The target is shikimate kinase from Desulfobacterales: MFNNIYLTGYRCTGKTTVGRILAERMHRHVVDTDGFIVGYAGASVDEIVKRDGWEGFRKLERFALRQVADGEKAVVATGGGIVLSPENRRLMRGSGVVIWLKARVHTLARRMAADEATATQRPSLTGARVEDEIASVLAERDPLYREAAHVTIETDGMSPDEVAEEILRQVKDV

The starting design is a 68-residue minibinder: MLTYYQAMAILEILEEKGISIEELKKKLSPPDYGLLFAYVGGLPADAPEEEKEKYRKAKEEVKKKFFQ

Computed backbone of the complex, before any changes:
């Protein structure tokens, strides 16, 4: 029996959207760990990092995950860096089913560029530069996503509904 | 810790009464205040009646405790 379903993966992989759909189908709620951190700290992620560094943010992230893991049975949308902590990987695997929502670098770059254009009204100067940055981060994180995951979903070319259906198919006991 | 239903009820009452979420900061423990920001989505219109009843009970509880 699994308490939680943890959605992991890089930013722009659709964790929150997929999480909402999955939770509705399973009659669960969605919890967002970054939302918890922001509320608990009373500050944005950027403000926390400026004030306390990434070390301070990761301490809050570990605390947030601990609270969520002890709570109600949920679908948990996690931050892209939650897997950096071995304690978090162990906690997620010990308290639920861990799903890696994977997307190719090109797909992530296009989604991020679309988000930046909407938010800033400025297109990126080079798409290749963004892709190189994503690839660099994923080179470090992909082994950790893989290590933490019970299930990996290749999301390229899939709608959020299709991703949620695939998760349900692969996770029989939830 | 606040349950999902209690958090949802608090947020609904804040909207109904026009109260800022920050006004609850003094009334909630910091982890409970954090949960108001963490829960995503709401109770679907087609939720089972059992879930709707849990929500109604949670709303009564939070009204008594936080919104007398």
């Amino acid at each position: 029996m699994f308490n939680n379903i943890y959605l992991t993966g890089y930013r722009c992989t659709g964790k929150t959207t997929v999480g909402r759909i999955l939770a509705e189908r399973m009659h669960r709620h969605v919890v967002d760990t970054d939302g918890f951190i922001v509320g608990y700290a009373g500050a944005s992620v950027d403000e926390i990092v400026k004030r306390d560094g990434w070390e301070g943010f990761r301490k809050l992230e570990r605390f947030a995950l601990r609270q969520v893991a002890d709570g109600e049975k949920a679908v948990v949308a996690t931050g892209g860096g939650i897997v950096l902590s071995p304690e978090n990987r162990r906690l997620m695997r010990g308290s639920g089913v861990v799903i890696w929502l994977k997307a190719r670098v090109h797909t992530l770059a296009r989604r991020m560029a679309a988000d930046e254009a909407t938010a800033t009204q400025r297109p990126s100067l080079t798409g290749a530069r963004v892709e190189d940055e994503i690839a660099s981060v994923l080179a470090e994180r992909d082994p950790l996503y893989r290590e933490a995951a019970h299930v990996t979903i290749e999301t390229d070319g899939m709608s959020p509904d299709e991703v949620a259906e695939e998760i349900l198919r692969q996770v029989k006991d939830v | 810790m606040l349950t999902y239903y209690q958090a949802m009820a608090i947020l609904e009452i804040l909207e109904e009464k026009g109260i800022s979420i920050e006004e609850l900061k003094k009334k909630l423990s910091p982890p409970d205040y954090g949960l108001l920001f963490a829960y995503v989505g709401g109770l679907p219109a087609d939720a089972p009646e059992e879930e709707k009843e849990k929500y109604r009970k949670a709303k009564e509880e939070v009204k008594k405790k936080f919104f007398q």

The site combines a target helix carrying Phe36, Gly39 and Tyr40, a strand running from Val30 to Asp32, and loops bearing His29 and Glu72. The binder meets it with its N-terminus, its third helix and the loop that follows. Every structure and outcome here comes from computation, with no affinity measured. Each candidate is compared with the parent, the best design so far.

## Candidate 1: P31K+A38V

Problem: In the binder's third helix, Pro31 grazes target Phe36, Tyr40 and Phe63. Ala38 rests on target Phe36 and makes a backbone hydrogen bond with Asp32. What does P31K+A38V do to predicted binding?

Solution: It weakens it, leaving no reliable pose. Lysine may suit the aromatic patch poorly, or branched valine may crowd the backbone pairing.

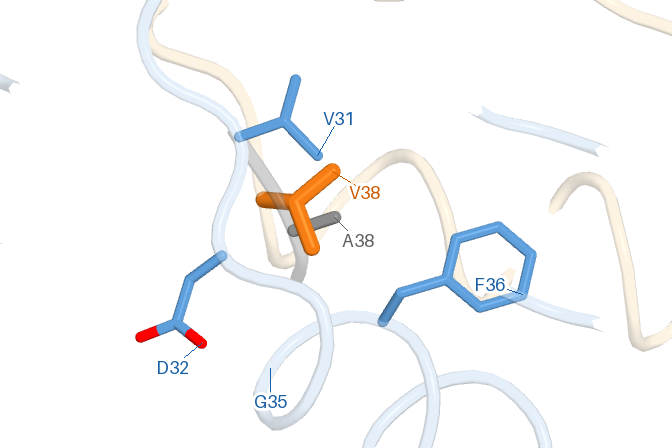
A38V beside target Val31, Asp32, Gly35 and Phe36, with the old side chain gray, the new one orange and target residues blue. Each close-up shows one of several predicted models, with close polar atoms joined by dashes; the text follows the consensus of the predictions, so the two can differ.

## Candidate 2: T3H+P31W

Problem: Binder Thr3 leans on target Glu72, while Pro31 skims the aromatic patch. Would you expect T3H+P31W to loosen the modelled hold?

Solution: Yes, it loosens, and the placement becomes uncertain. Both swaps add bulk, so crowding at either spot is plausible.

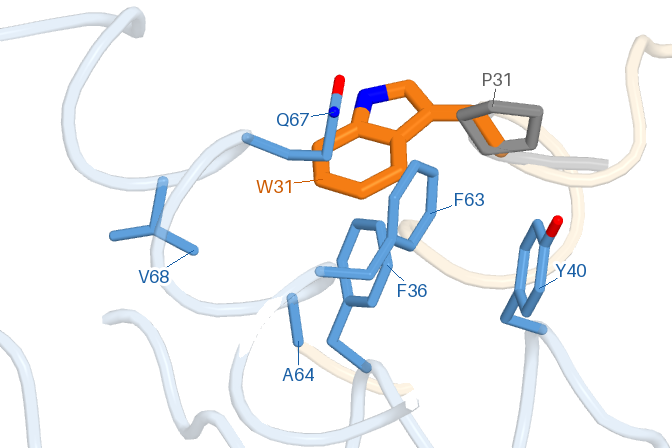
P31W laid onto the parent's pose, near target Phe36, Tyr40, Phe63 and Gln67.

## Candidate 3: L35Q

Problem: Leu35, in the binder's third helix, lies against target Phe36. Is predicted binding with L35Q tighter, looser or the same?

Solution: Looser, with no dependable pose. This lone swap suggests that the phenylalanine ring prefers a greasy neighbour to a polar amide.

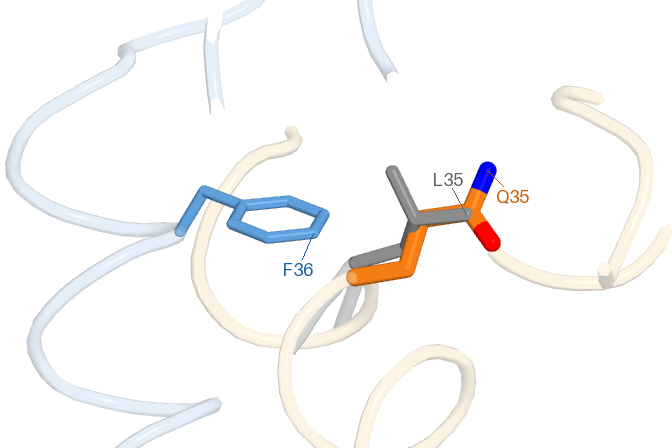
L35Q beside target Phe36.

## Candidate 4: P31L

Problem: Binder Pro31 only brushes target Phe36, Tyr40 and Phe63. Does P31L make the binder stickier in the model?

Solution: No, about equally sticky. Leucine just skims target Phe36, Tyr40 and Gln67, and binder Tyr4 loses its backbone hydrogen bond to target Glu72. Extra hydrophobic surface apparently earns little without a close fit, so the parent stays.

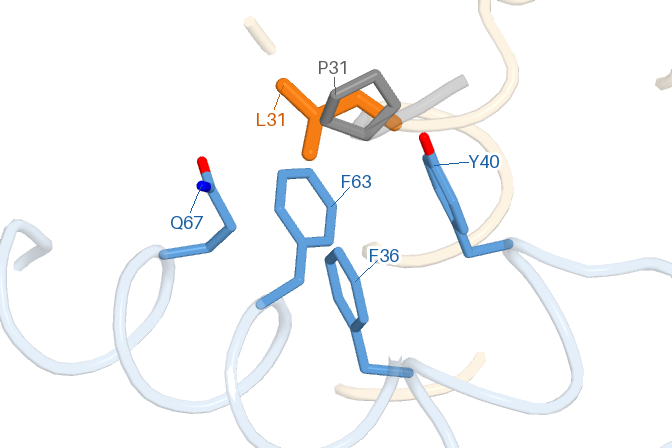
P31L among target Phe36, Tyr40, Phe63 and Gln67.

## Candidate 5: M1Q+Y4E

Problem: Binder Met1 touches target Gly71. Tyr4, in the first helix, sits against target His29 and bonds to Glu72 through the backbone. Does M1Q+Y4E push predicted affinity up or down?

Solution: Down, and no convincing pose emerges. Glutamate removes a ring from His29 and brings negative charge near Glu72, though the glutamine could also contribute.

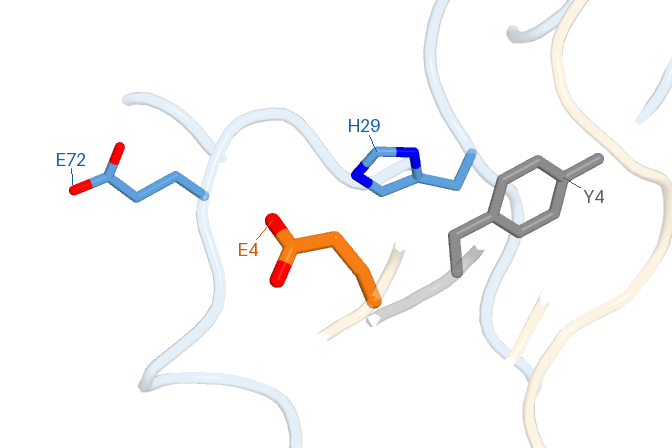
Y4E near target His29 and Glu72.

## Candidate 6: Y33E+Y39W

Problem: The binder's helical Tyr33 covers target Gly39, and its loop residue Tyr39 meets target Val31. Does Y33E+Y39W improve the prediction?

Solution: It appears not; modelled binding worsens sharply, without a trustworthy pose. Glutamate may cover the glycine poorly, or tryptophan may be too large beside the strand.

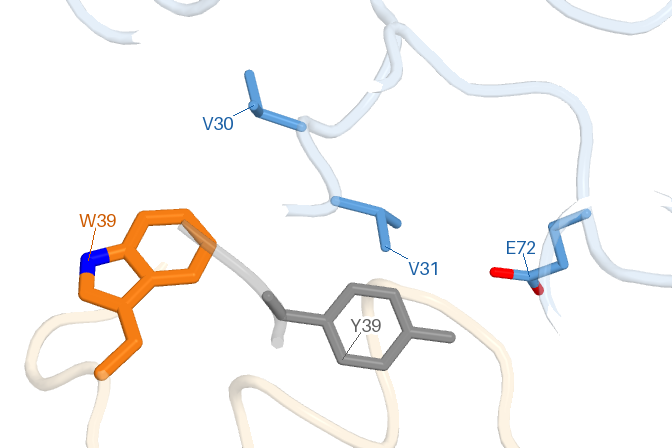
Y39W laid onto the parent's pose, near target Val30, Val31 and Glu72.

## Candidate 7: M1H

Problem: Met1, at the binder's tip, contacts target Gly71. What does M1H do to predicted binding?

Solution: It strengthens it greatly. Histidine presses against target Gln67 and hydrogen-bonds to it. Elsewhere, binder Pro31 settles onto target Phe63, and binder Tyr33 onto target Tyr40. A polar ring can pair with an amide in a way methionine cannot, which probably helps seat the interface. M1H joins the parent.

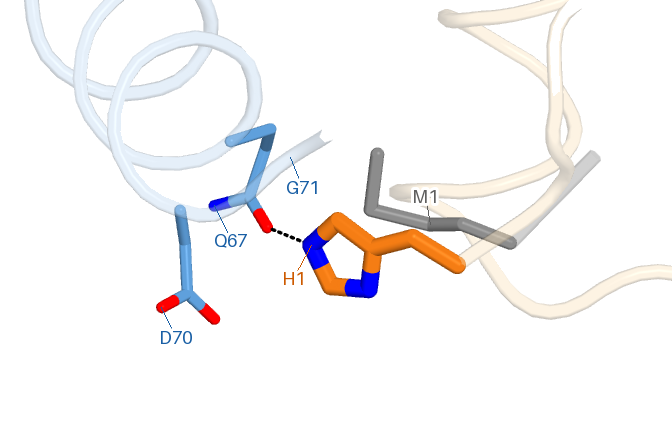
M1H near target Gln67, Asp70 and Gly71.

## Candidate 8: Y5R+V40I

Problem: Binder Tyr5 grazes target His29. Val40, in the binder's loop, touches target Val30 and pairs with its backbone. Would you expect Y5R+V40I to loosen the modelled hold?

Solution: Yes, considerably. Arginine finds no lasting partner, while isoleucine keeps the backbone bond and touches target Arg20, Val30 and Asp32. The pose shifts, undoing the packing just gained by binder Pro31 and Tyr33. A larger greasy group may sit badly between charged residues, but neither swap is tested alone.

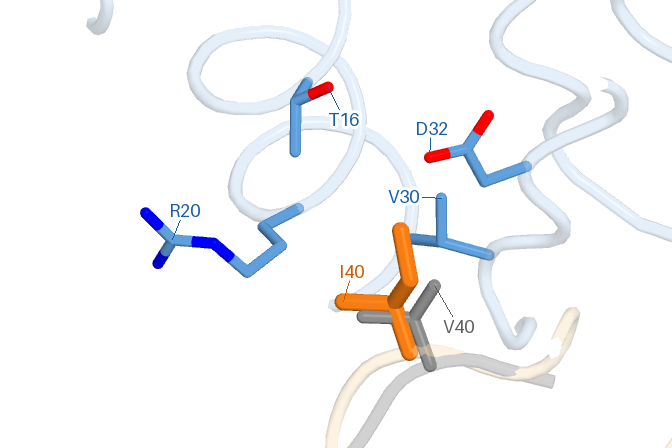
V40I among target Thr16, Arg20, Val30 and Asp32.

## Candidate 9: F37V+A38W

Problem: Binder Phe37 lies over target Gly39, and Ala38 tucks against target Phe36 while pairing with Asp32's backbone. Your verdict on F37V+A38W: tighter, looser or the same predicted binding?

Solution: Much looser, with no credible pose. Valine may leave the glycine uncovered, and tryptophan probably struggles to fit an alanine's space.

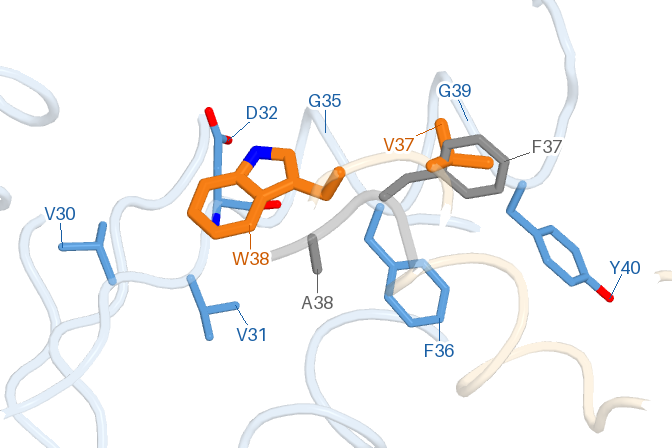
F37V+A38W laid onto the parent's pose, near target Asp32, Gly35, Phe36 and Gly39.

## Candidate 10: G34F+A38V

Problem: Gly34, in the binder's third helix, is barely within reach of target Phe36 and Tyr40. Ala38 sits against target Phe36 and Asp32. Does G34F+A38V make the binder stickier in the model?

Solution: No, far less sticky, and its position is unresolved. Both swaps enlarge the face turned toward Phe36, and either could prop the helix away.

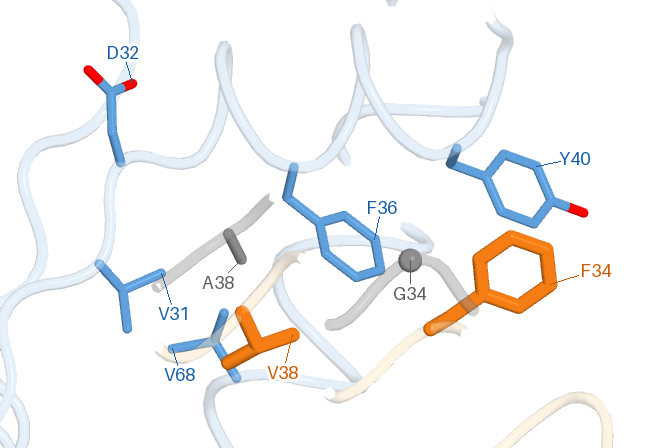
G34F+A38V near target Val31, Asp32, Phe36 and Tyr40.

## Candidate 11: Y4F+G34A

Problem: Binder Tyr4 contacts target His29 and Glu72, while Gly34 skims target Phe36 and Tyr40. Which way do you think Y4F+G34A moves predicted affinity?

Solution: Up. Phenylalanine keeps target His29 and reaches Val31, Gly71 and Ala74, though the Glu72 bond disappears. Alanine rests on target Phe36 and Tyr40. Binder Tyr39 gains a hydrogen bond to target His29, while binder Tyr33 and Leu35 lose some packing.

Alanine's methyl plausibly fills a small gap and steadies the helix, and phenylalanine preserves the aromatic contact. Credit cannot be divided, and both swaps enter the parent.

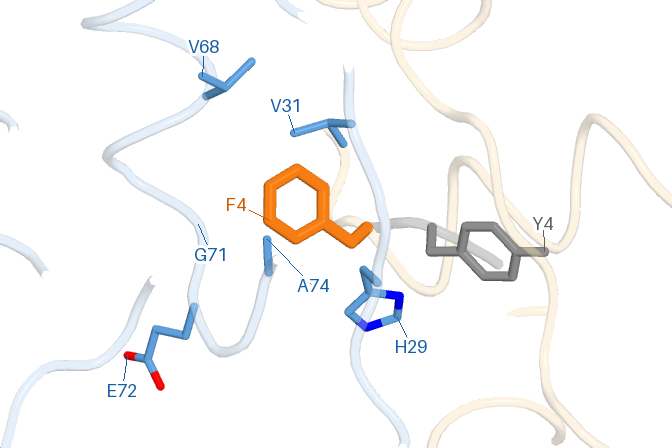
Y4F near target His29, Val31, Gly71, Glu72 and Ala74.

## Candidate 12: P31V+V40D

Problem: Binder Pro31 now rests on target Tyr40. Binder Val40 touches target Arg20, Val30 and Val31, pairing with Val30's backbone. Is the predicted binding improved by P31V+V40D?

Solution: It appears so. The new valine nestles against target Phe36, Phe63 and Gln67. Aspartate forms a salt bridge with target Arg20 and keeps the backbone pairing. Binder His1 regains its hydrogen bond to target Gln67, and Thr3 and Phe4 engage target Glu72, although Phe4 gives up its recent extra packing.

Compact valine may fit where leucine only skimmed, and an acid complements arginine. Either could explain the gain, and both are carried forward.

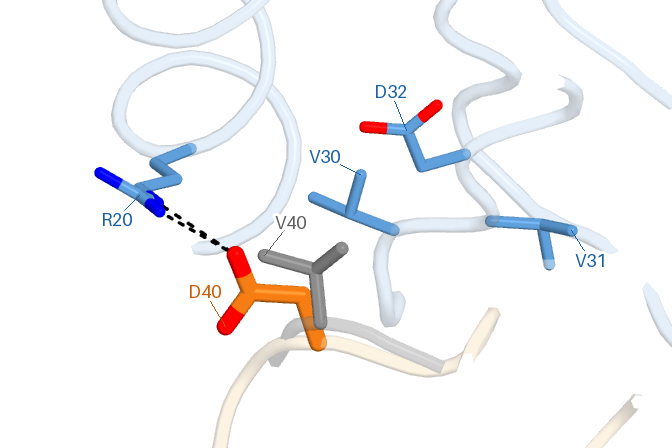
V40D near target Arg20, Val30, Val31 and Asp32.

## Candidate 13: F4L+D40M

Problem: Binder Phe4 contacts target His29 and bonds to Glu72 through the backbone, while Asp40 pairs with target Arg20 and Val30. What does F4L+D40M do to predicted binding?

Solution: It weakens it severely. Leucine still touches target His29 and Glu72, but the hydrogen bond goes, as does binder His1's bond to target Gln67. Methionine keeps the Val30 pairing and reaches target Thr16 and Asp32, without a salt bridge. Fresh packing around target His27 and His29 apparently cannot offset the lost ring and polar links.

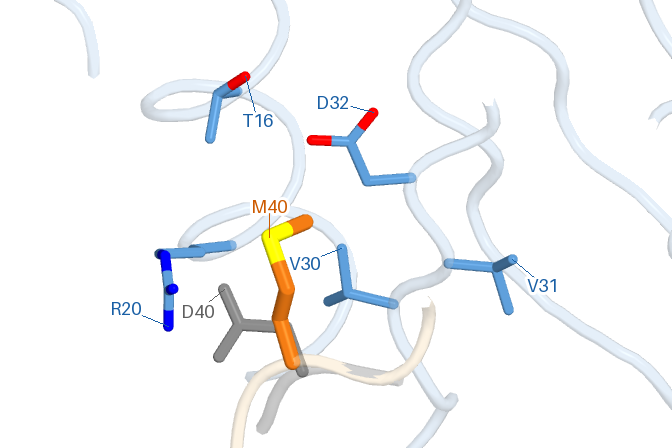
D40M among target Thr16, Arg20, Val30 and Asp32.

## Candidate 14: F4R+F37R

Problem: Binder Phe4 sits by target His29 and Glu72, and Phe37 covers target Gly39. Would you expect F4R+F37R to loosen the modelled hold?

Solution: Yes, markedly, and no reliable pose remains. Arginine might seem a match for Glu72, but trading both rings for flexible, charged chains probably sacrifices too much packing.

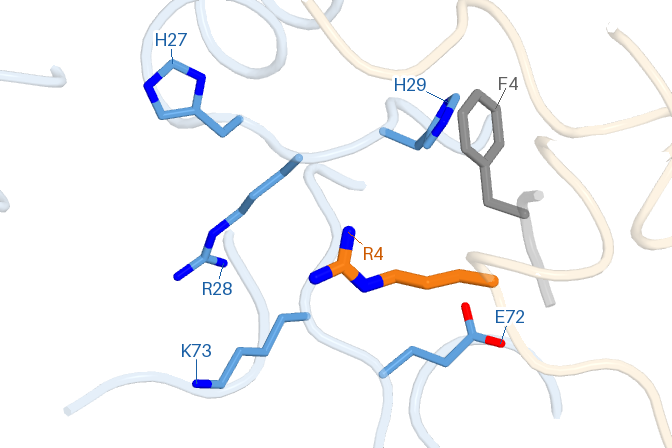
F4R near target Arg28, His29, Glu72 and Lys73.

## Candidate 15: F37V+Y39E

Problem: Binder Phe37 rests on target Gly39, and binder Tyr39 on target His29 and Val31. With F37V+Y39E, is predicted binding tighter, looser or the same?

Solution: Far looser, with the placement in doubt. Valine offers less cover, and glutamate puts charge against a hydrophobic side chain. Either loss could be responsible.

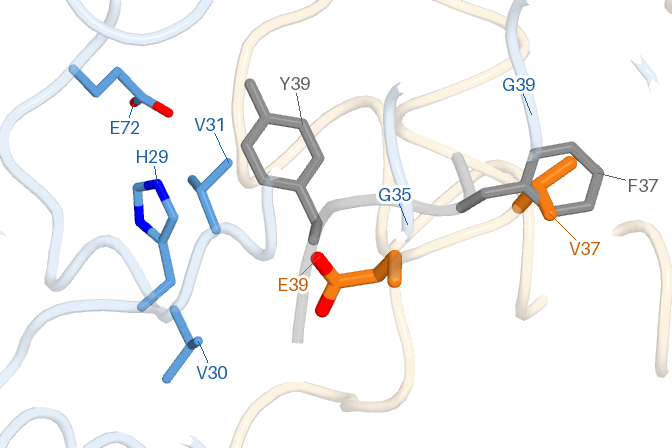
F37V+Y39E laid onto the parent's pose, near target His29, Val31, Gly39 and Glu72.

## The resulting design

Candidate 12 is the best overall, carrying M1H+Y4F+P31V+G34A+V40D. Its interface is confidently modelled, and it is predicted to bind far better than the start.

Its sequence is: HLTFYQAMAILEILEEKGISIEELKKKLSPVDYALLFAYDGGLPADAPEEEKEKYRKAKEEVKKKFFQ

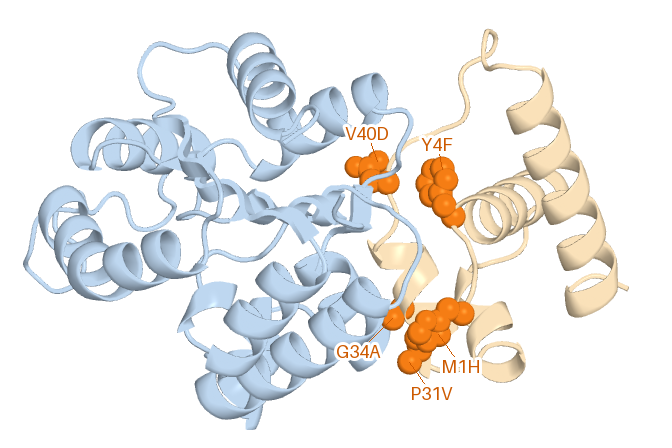
The final complex, with the target pale blue, the binder pale orange and side chains that differ from the start as orange spheres.

## What this target wants

The predictions favor a close-fitting hydrophobic helix face against target Phe36, Tyr40 and Phe63, built from binder Pro30, Val31, Ala34, Leu35 and Ala38. They favor aromatic rings at binder positions 4, 37 and 39, with Phe4 on target His29, Phe37 over target Gly39, and Tyr39 against target His29 and Val31.

Polar partners complete the site. Binder His1 bonds to target Gln67, the clearest gain from a single swap, and Asp40 bridges to target Arg20. Backbone bonds tie binder positions 4, 38 and 40 to target Glu72, Asp32 and Val30, respectively.

The predictions argue against polar glutamine at binder position 35. More tentatively, since these swaps came in pairs, they discourage large side chains at 34, anything bigger than alanine at 38, lysine or tryptophan at 31, bulkier greasy residues at 40, and replacing the interface's aromatic rings with charged or smaller groups.